We began with an antibody Fv that had no well-defined seat on its target, a DUF5666 domain-containing protein from Limisphaerales.

The target sequence: MAATAIMLGATMVQGAAAPSQNTVPPPAAKTSKRNPPFVGVVQKVDITKGTLTLNGKDGGRVFYVTSESRITKNGQPAKLTDAKVGEEAAGTFKDEDGKRYAVTLRLGPKPEPNPATK

The starting design: VH: QVQLVQSGAEVKKPGSSVKVSCKASGGTFSSYAFSWVRQAPGQGLEWMGGIIPIFGKTNYAQKFQGRVTITADESTSTAYMELSSLRSEDTAVYYCARHLEYYYDDGAYWYDGLDIWGQGTTVTVSS VL: QSALTQPASVSASPGQSITISCTGTSSDIDIIDFDSWYQQHPGKAPKLLIFDVDDRASGVSHRFSGSKSGNTASLTISGLQAEDEADYYCASTDIDLELVFGTGTKVTVL

The two are predicted to dock like this:
């Protein structure tokens, strides 16, 4: 039985007996029931629109940050105003009406481990 | 049948390192992601880290960052986990396991379902 | 560090249904998506039951079902059988994109 890799937004064609063609079109992205992740470097913060732009094509990847977004920095609750251009940001998002809404958003690098976990 | 066969049990002194191997057989190694999960006696499961061999992408639990190194050799279909600076609290059964699915795009990833598990490798750390 | 809390134990008689909860904590940035459930009998490696929230792994009985609501995932075992006596773990991805296992639930069949 051929192995199947299922990827949202990224494509890898695997293992099945390939057609005799030299190219294989990317498979359609599977829609997971889980919110897809993102990571990148902050290029722009727009407090008025409530958006965060990360590196990417065509002027970057825009994420809408709302009152429902769970925002952290250094392991503590944070606000969009704590975002800094040039710092890492990571989280998960959902797509609604062609817009990406941050469900979770970590500003800056991963926090240091809790001393109790070493 | 797809199998993950791990190296044998190890007894180690505190401060040393251990390297556990996990050989995949009966399936395609390069199309999957793999994780290492440990379980101390009488305790629950603890994720240590994972690897997506074809992209060379490794991810480590923050607790083990700096002590764990996960590698893969596609030519031998083998994954490895090395844990350094061993302490008595590292005494556990160490499992490798294959993810049913994974997502990877532009540095972002998630793993799904660990559908095939190795038999486990007991590592005992005693002075 | 585990951020997924499960009840330590659950028991019921054969034929009954049980539900095991798996809840992220509210005190830090914890669980962002639930993905899977595992069964572990004593001395054995875990076995995948549920992935991608509620998809049943190949060969797993329809008596097992997964769901989520808010910050809680649930595993339901209907028609409880003696063979279901085991430890059960949920797993999810936390805010730092690390895989996290739940604290584990021992199921006892009375």
């Amino acid at each position: 039985m051929a192995a199947t890799a299922i990827m949202l937004g990224a494509t890898m064609v695997q293992g099945a007996a390939a057609p005799s063609q030299n190219t294989v079109p990317p498979p359609a992205a599977k829609t997971s029931k889980r919110n897809p992740p993102f990571v990148g470097v902050v290029q722009k913060v727009d407090i008025t629109k409530g958006t965060l732009t990360l590196n990417g094509k065509d002027g970057g990847r825009v994420f809408y940050v709302t009152s429902e977004s769970r925002i952290t920095k250094n392991g503590q609750p944070a606000k969009l105003t704590d975002a800094k251009v040039g710092e890492e940001a990571a989280g998960t998002f959902k797509d609604e009406d062609g817009k990406r809404y941050a469900v979770t958003l970590r500003l800056g690098p991963k926090p240091e481990p809790n001393p109790a976990t070493k | 049948q797809v199998q993950l066969v791990q190296s044998g049990a190890e007894v180690k002194k505190p401060g040393s390192s251990v390297k556990v191997s996990c050989k995949a057989s009966g399936g395609t190694f390069s199309s999957y992601a793999f994780s290492w999960v440990r379980q101390a006696p009488g305790q629950g499961l603890e994720w240590m880290g994972g690897i997506i061999p074809i992209f060379g992408k490794t991810n480590y639990a923050q607790k083990f960052q700096g002590r764990v190194t996960i590698t893969a050799d596609e030519s031998t279909s083998t994954a490895y986990m090395e844990l350094s600076s061993l302490r008595s609290e590292d005494t556990a059964v160490y499992y490798c396991a294959r993810h049913l699915e994974y997502y990877y795009d532009d540095g972002a990833y998630w793993y799904d379902g660990l559908d095939i598990w190795g038999q486990g490798t007991t590592v005992t750390v005693s002075s | 560090q585990s951020a997924l809390t499960q009840p330590a134990s659950v028991s019921a008689s054969p034929g009954q249904s049980i539900t095991i909860s798996c809840t992220g904590t509210s005190s830090d940035i914890d669980i962002i998506d639930f993905d899977s459930w595992y069964q572990q009998h004593p001395g054995k490696a875990p076995k995948l039951l549920i992935f991608d929230v509620d998809d049943r792994a190949s060969g797993v009985s329809h008596r097992f079902s997964g769901s989520k609501s808010g910050n809680t995932a649930s595993l339901t075992i209907s028609g409880l059988q003696a063979e279901d006596e085991a430890d059960y773990y949920c797993a999810s991805t936390d805010i730092d994109l690390e895989l996290v296992f739940g604290t584990g639930t021992k199921v006892t069949v009375l």

Every structure here was modeled, so take each binding effect as a prediction, not a measurement. Binder residues carry the label VH or VL, and numbering runs sequentially along each chain.

## Variant 1: VH E101P

We first replaced a glutamate in CDR-H3 with proline. Without a settled pose, the glutamate had no known partners. Per the model, the change probably lowered affinity. The pose stayed uncertain, so contacts offered no explanation, though proline may have restricted the loop's shape.

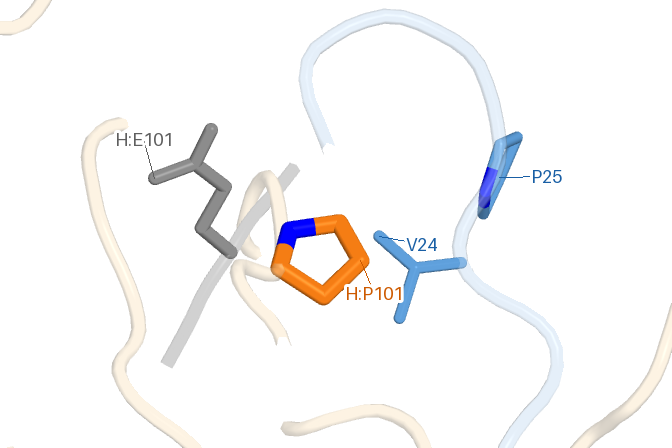
VH E101P near target V24 and P25, with the old binder overlaid on the new pose, the old side chain gray, the new one orange and target residues blue. These views use one predicted model apiece and draw its polar contacts as dashes; the discussion ignores those that don't recur across predictions.

## Variant 2: VH Y104V

Further along CDR-H3, a tyrosine of unknown contacts became valine. The predicted binding call was a loss. The complex remained unresolved, leaving it unclear what the aromatic ring had offered.

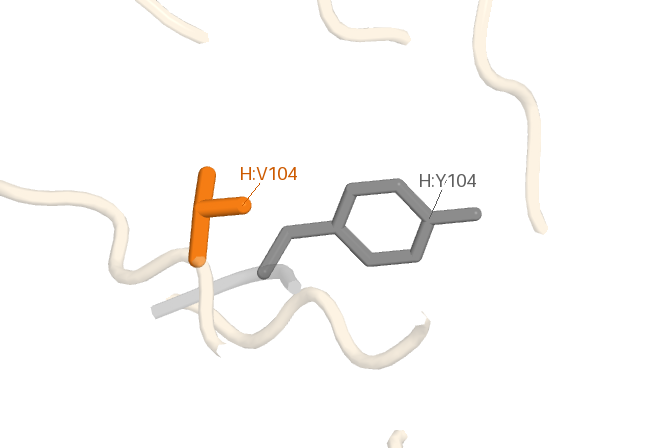
VH Y104V, with no target residue near enough to draw.

## Variant 3: VH S31K and VH A108V

This variant put lysine in CDR-H1 and enlarged an alanine in CDR-H3, neither site having assignable contacts. So here's the deal: it was predicted to bind worse. No reliable pose emerged, and either change could have been responsible.

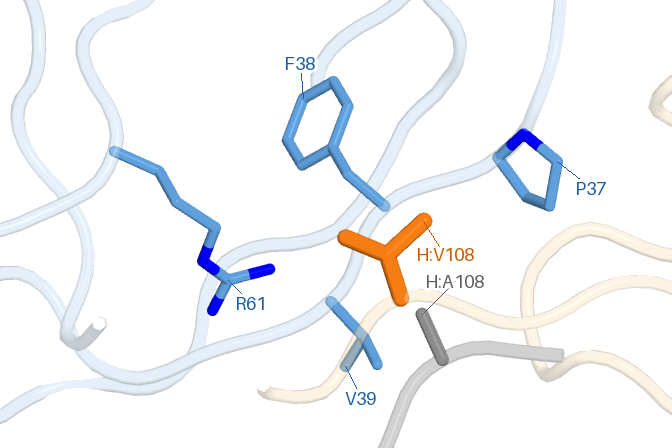
VH A108V near target P37, F38, V39 and R61.

## Variant 4: VL D30E and VL I32V

In CDR-L1, where partners were also unknown, an acid was lengthened and a hydrophobic side chain trimmed. The pair seemed inconsequential for modeled binding. The binder's placement was still uncertain, and the starting design remained the current lead.

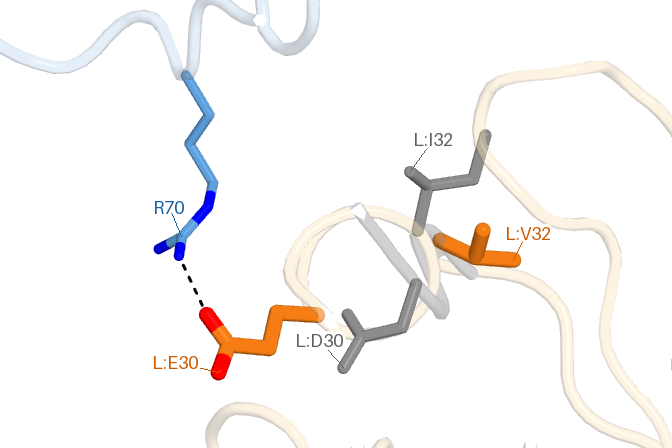
VL D30E and VL I32V near target R70, with the old binder overlaid on the new pose.

## Variant 5: VL I29L and VL D52T

Next came an isomer swap in CDR-L1 and the removal of an acid from CDR-L2, again without contacts to consult. Predicted affinity worsened. We had no trustworthy structure to say why.

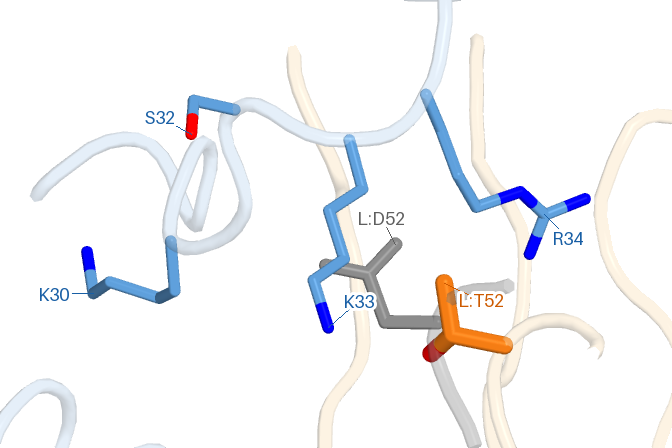
VL D52T near target K30, S32, K33 and R34.

## Variant 6: VH E101R, VH D105N and VL T93R

Three residues of unknown contacts changed, making CDR-H3 and CDR-L3 more positive. The computed verdict was an improved binder, and this became the current lead.

We now had a pose to read. VH R101 grazed target P26, VH N105 had no stable partner, and VL R93 sat near the similarly charged target R34. Those contacts did not explain the gain.

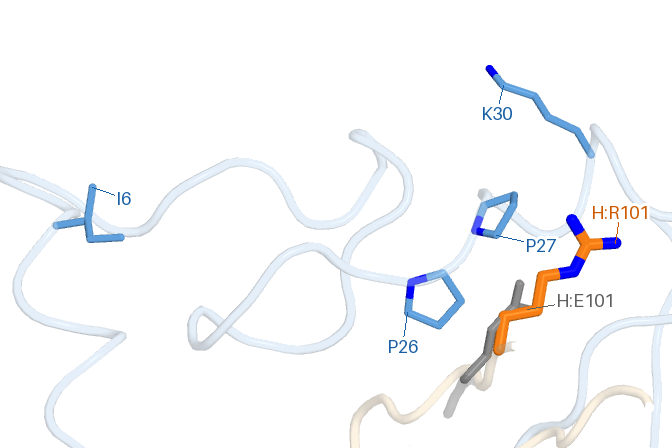
VH E101R near target I6, P26, P27 and K30.

## Variant 7: VH A108V and VL L97Q

VH A108, which rested against target P37 and F38, became valine, while VL L97 in CDR-L3, also against target P37, became glutamine. Per the model, the pair probably boosted affinity, and both were kept.

Those contacts survived a shift in pose, and the valine also reached target V39. VH N105 gained a hydrogen bond to the target's P37 backbone, while VH Y103 moved from target P37 to S32. Valine may have covered this hydrophobic patch better, but it had also appeared in a losing pair and was never tested alone.

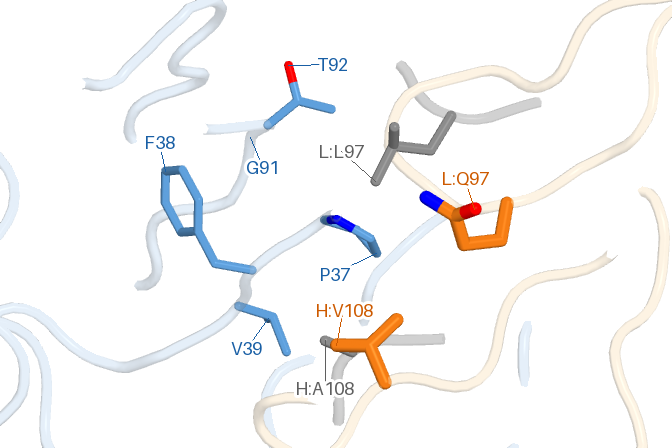
VH A108V and VL L97Q near target P37, F38, V39, G91 and T92.

## Variant 8: VH R101H and VL D35L

Histidine replaced an arginine lying against target K30, and leucine replaced a CDR-L1 aspartate salt-bridged to target R34. The predicted call was a large loss, and the binder no longer had a dependable pose. Leucine cannot form that bridge, which was a plausible cause, although the histidine may have contributed.

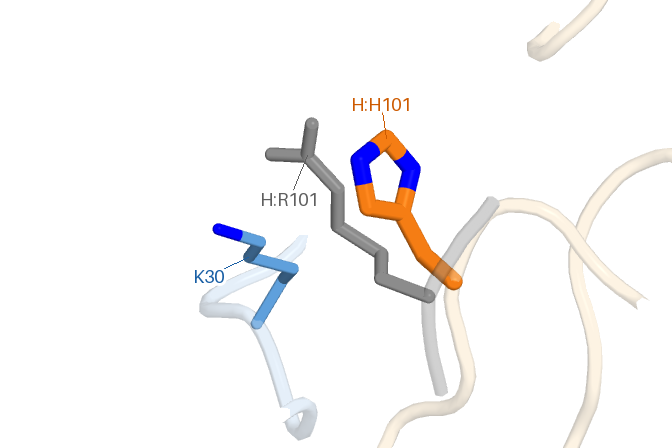
VH R101H near target K30.

## Variant 9: VH I52V

This change shortened a CDR-H2 isoleucine that had no lasting contact with the target. Here's the deal with this one: it was predicted to bind better, so it carried forward.

The valine had no stable partner either. The pose shifted, and VH V108 lost target V39. Contacts did not account for the gain, which may have been indirect.

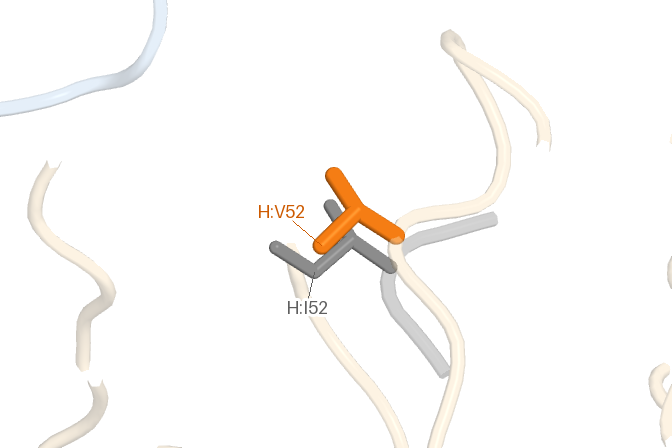
VH I52V, with no target residue within drawing range.

## Variant 10: VH Y109F and VL R93Y

VH Y109, which had no regular target partner, lost its hydroxyl. Tyrosine replaced VL R93, which lay near target R34 and hydrogen-bonded to the target's N35 backbone. In the current lead, the pair seemed unfavorable to modeled binding.

VH F109 stayed unengaged. VL Y93 leaned on target R34 without making the backbone bond, and VL I29 lost target R70. Perhaps that bond was worth more than relief from charge repulsion, though the changes were not separated.

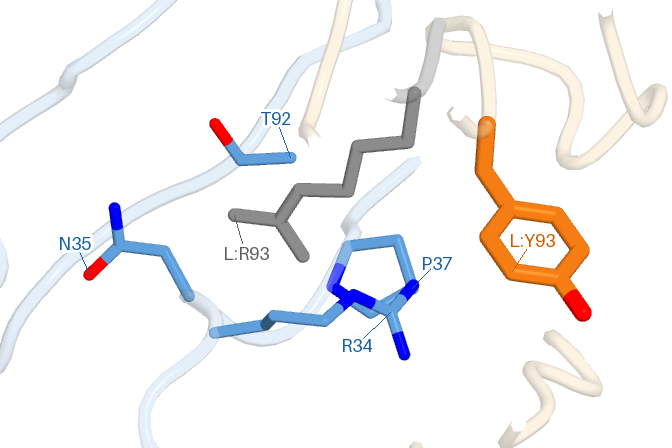
VL R93Y near target R34, N35, P37 and T92.

## Variant 11: VH L100I and VL I32V

VH L100, without a persistent target contact, became isoleucine, and VL I32, against target T92 and T104, became valine. Predicted affinity improved, and both joined the current lead.

Neither position changed partners. As the pose moved, however, framework residue VH Q62 met target K110 and hydrogen-bonded to the target's P111 backbone, and VH V108 regained target V39. The benefit may have come from reseating the binder.

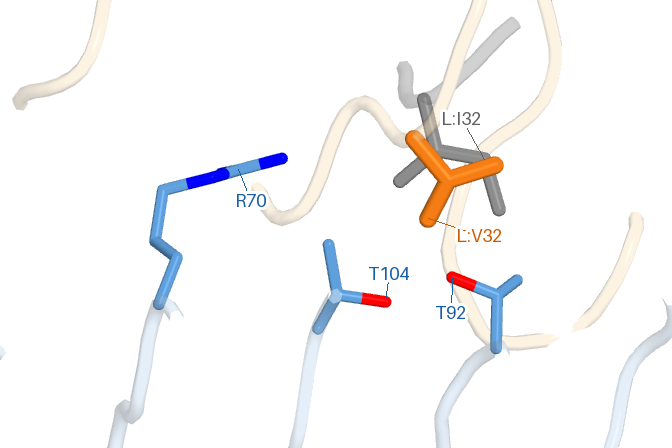
VL I32V near target R70, T92 and T104.

## Variant 12: VH Y103R and VH N105G

In CDR-H3, a tyrosine against target T31 and S32 became arginine, and an asparagine against target P36 became glycine. The computed verdict was a severely impaired binder.

The arginine hydrogen-bonded to target S32, the glycine only brushed target P37, and VH R101 left target K30. A new salt bridge from VL D52 to target K33 did not compensate. Lost packing, a looser loop and extra positive charge beside a basic stretch were all possible causes.

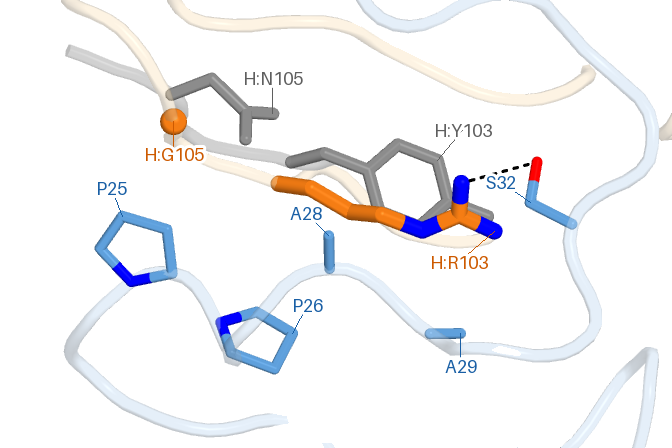
VH Y103R and VH N105G near target P25, P26, A28, A29 and S32, with the old binder overlaid on the new pose.

## Variant 13: VL D30E and VL D94T

VL D30, which just skimmed target T72 and R106, became glutamate. VL D94 in CDR-L3, with no consistent partner, became threonine. Per the model, affinity probably rose, and both changes were retained.

The glutamate hydrogen-bonded to target T72, the threonine remained unengaged, and VH F55 slipped off target V24. Longer reach may have helped in this pose, but VL D30E had also been part of a neutral pair, so the credit stayed uncertain.

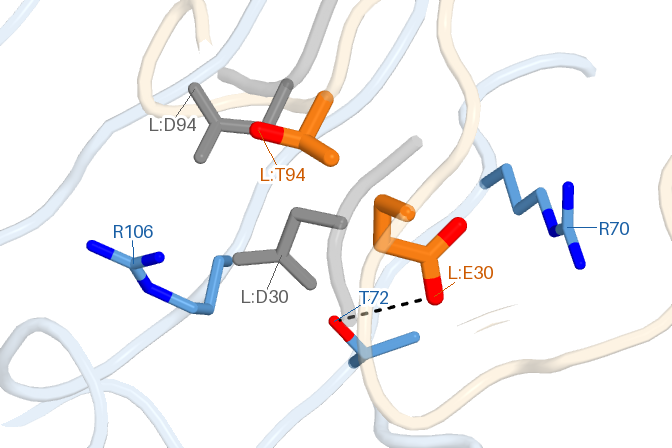
VL D30E and VL D94T near target R70, T72 and R106.

## Variant 14: VH Y111F and VL F34P

VH Y111 in CDR-H3, whose backbone hydrogen-bonded to target R34, became phenylalanine. VL F34 in CDR-L1, lightly touching the same arginine, became proline. The predicted call was essentially no change, and the current lead stood.

The backbone bond survived, while the proline had no stable contact. Losses elsewhere at target R34 and T104 may have been offset by VL I29 meeting target T72 and VL D96 forming a salt bridge with target K110.

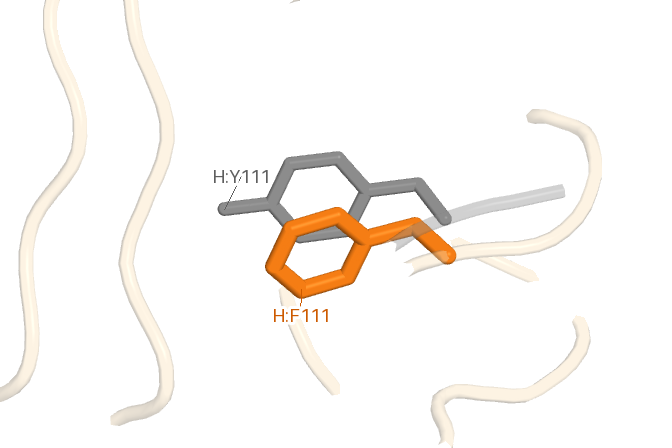
VH Y111F, with no target residue close enough to show.

## Variant 15: VH F55Y and VH Y111F

Here VH F55, lying against target G9 from CDR-H2, gained a hydroxyl, while VH Y111, backbone-bonded to target R34, lost one. So how did it fare? It was predicted to bind about the same, and was not kept.

VH Y55 lay against target N22 and V24 and hydrogen-bonded to the latter's backbone, apparently an even trade. VH F111 again preserved its bond, which needed no hydroxyl.

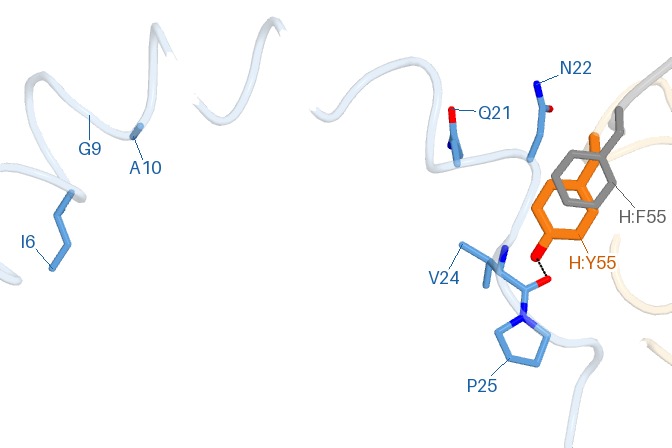
VH F55Y near target I6, G9, N22 and V24.

## Variant 16: VH Y103Q

Glutamine replaced the tyrosine resting against target S32. In the current lead, this seemed unfavorable to predicted binding.

The glutamine only grazed target V24, and in the shifted pose VL V53 lost target R34 while VL D54 met target K33. This lone change suggested that the broad aromatic ring supplied packing that a flexible polar side chain could not.

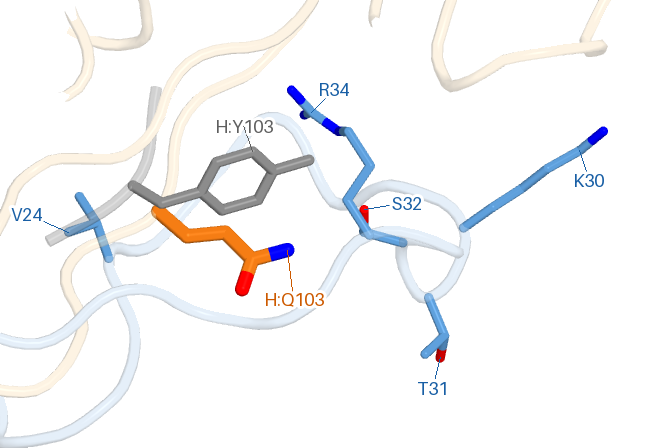
VH Y103Q near target V24, K30, T31, S32 and R34.

## The best design and its lessons

Variant 13 was the best overall, with a confidently modeled interface and far better predicted binding than the start. It carried I52V, L100I, E101R, D105N and A108V in VH, and D30E, I32V, T93R, D94T and L97Q in VL.

Its sequence: VH: QVQLVQSGAEVKKPGSSVKVSCKASGGTFSSYAFSWVRQAPGQGLEWMGGIVPIFGKTNYAQKFQGRVTITADESTSTAYMELSSLRSEDTAVYYCARHIRYYYNDGVYWYDGLDIWGQGTTVTVSS VL: QSALTQPASVSASPGQSITISCTGTSSDIEIVDFDSWYQQHPGKAPKLLIFDVDDRASGVSHRFSGSKSGNTASLTISGLQAEDEADYYCASRTIDQELVFGTGTKVTVL

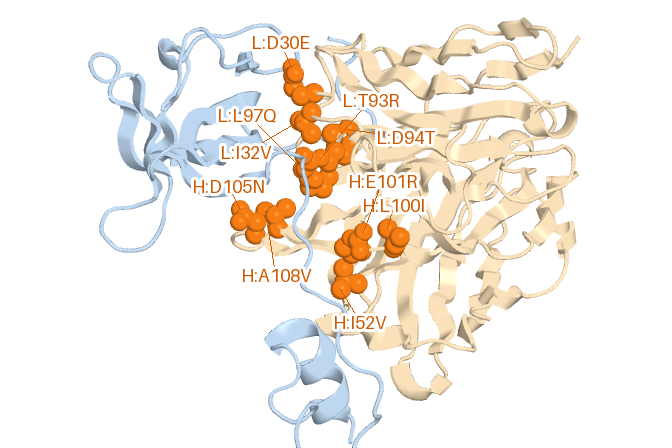
The final complex, with the target pale blue, the binder pale orange and side chains that differ from the start as orange spheres.

So what did this target want? The predictions favored acids facing its basic residues. Target R34 was the hub, salt-bridged to VH D112, VL D35 and VL D52. VL D54 and VL D55 paired with target K33, VH D106 with target R61, VL D96 with target R106, and VL E98 with target K110.

They also favored aromatic rings at VH Y103 and VH W110 along the target stretch from S32 to P37. Branched hydrophobic side chains suited the strands, with VH V108 on target P37 and V39, and VL V32 and VL I95 around target T104. Polar side chains supplied hydrogen bonds, from VH N105 and VL R93 to the target backbone and from VL E30 to target T72.

The predictions argued most directly against trading VH Y103 for a flexible polar residue and, in the starting design, against VH E101P and VH Y104V. Removing the acid at VL D35 or VL D52, or replacing VH R101, VH N105 or VL R93, also looked risky, though each of those warnings came from paired changes.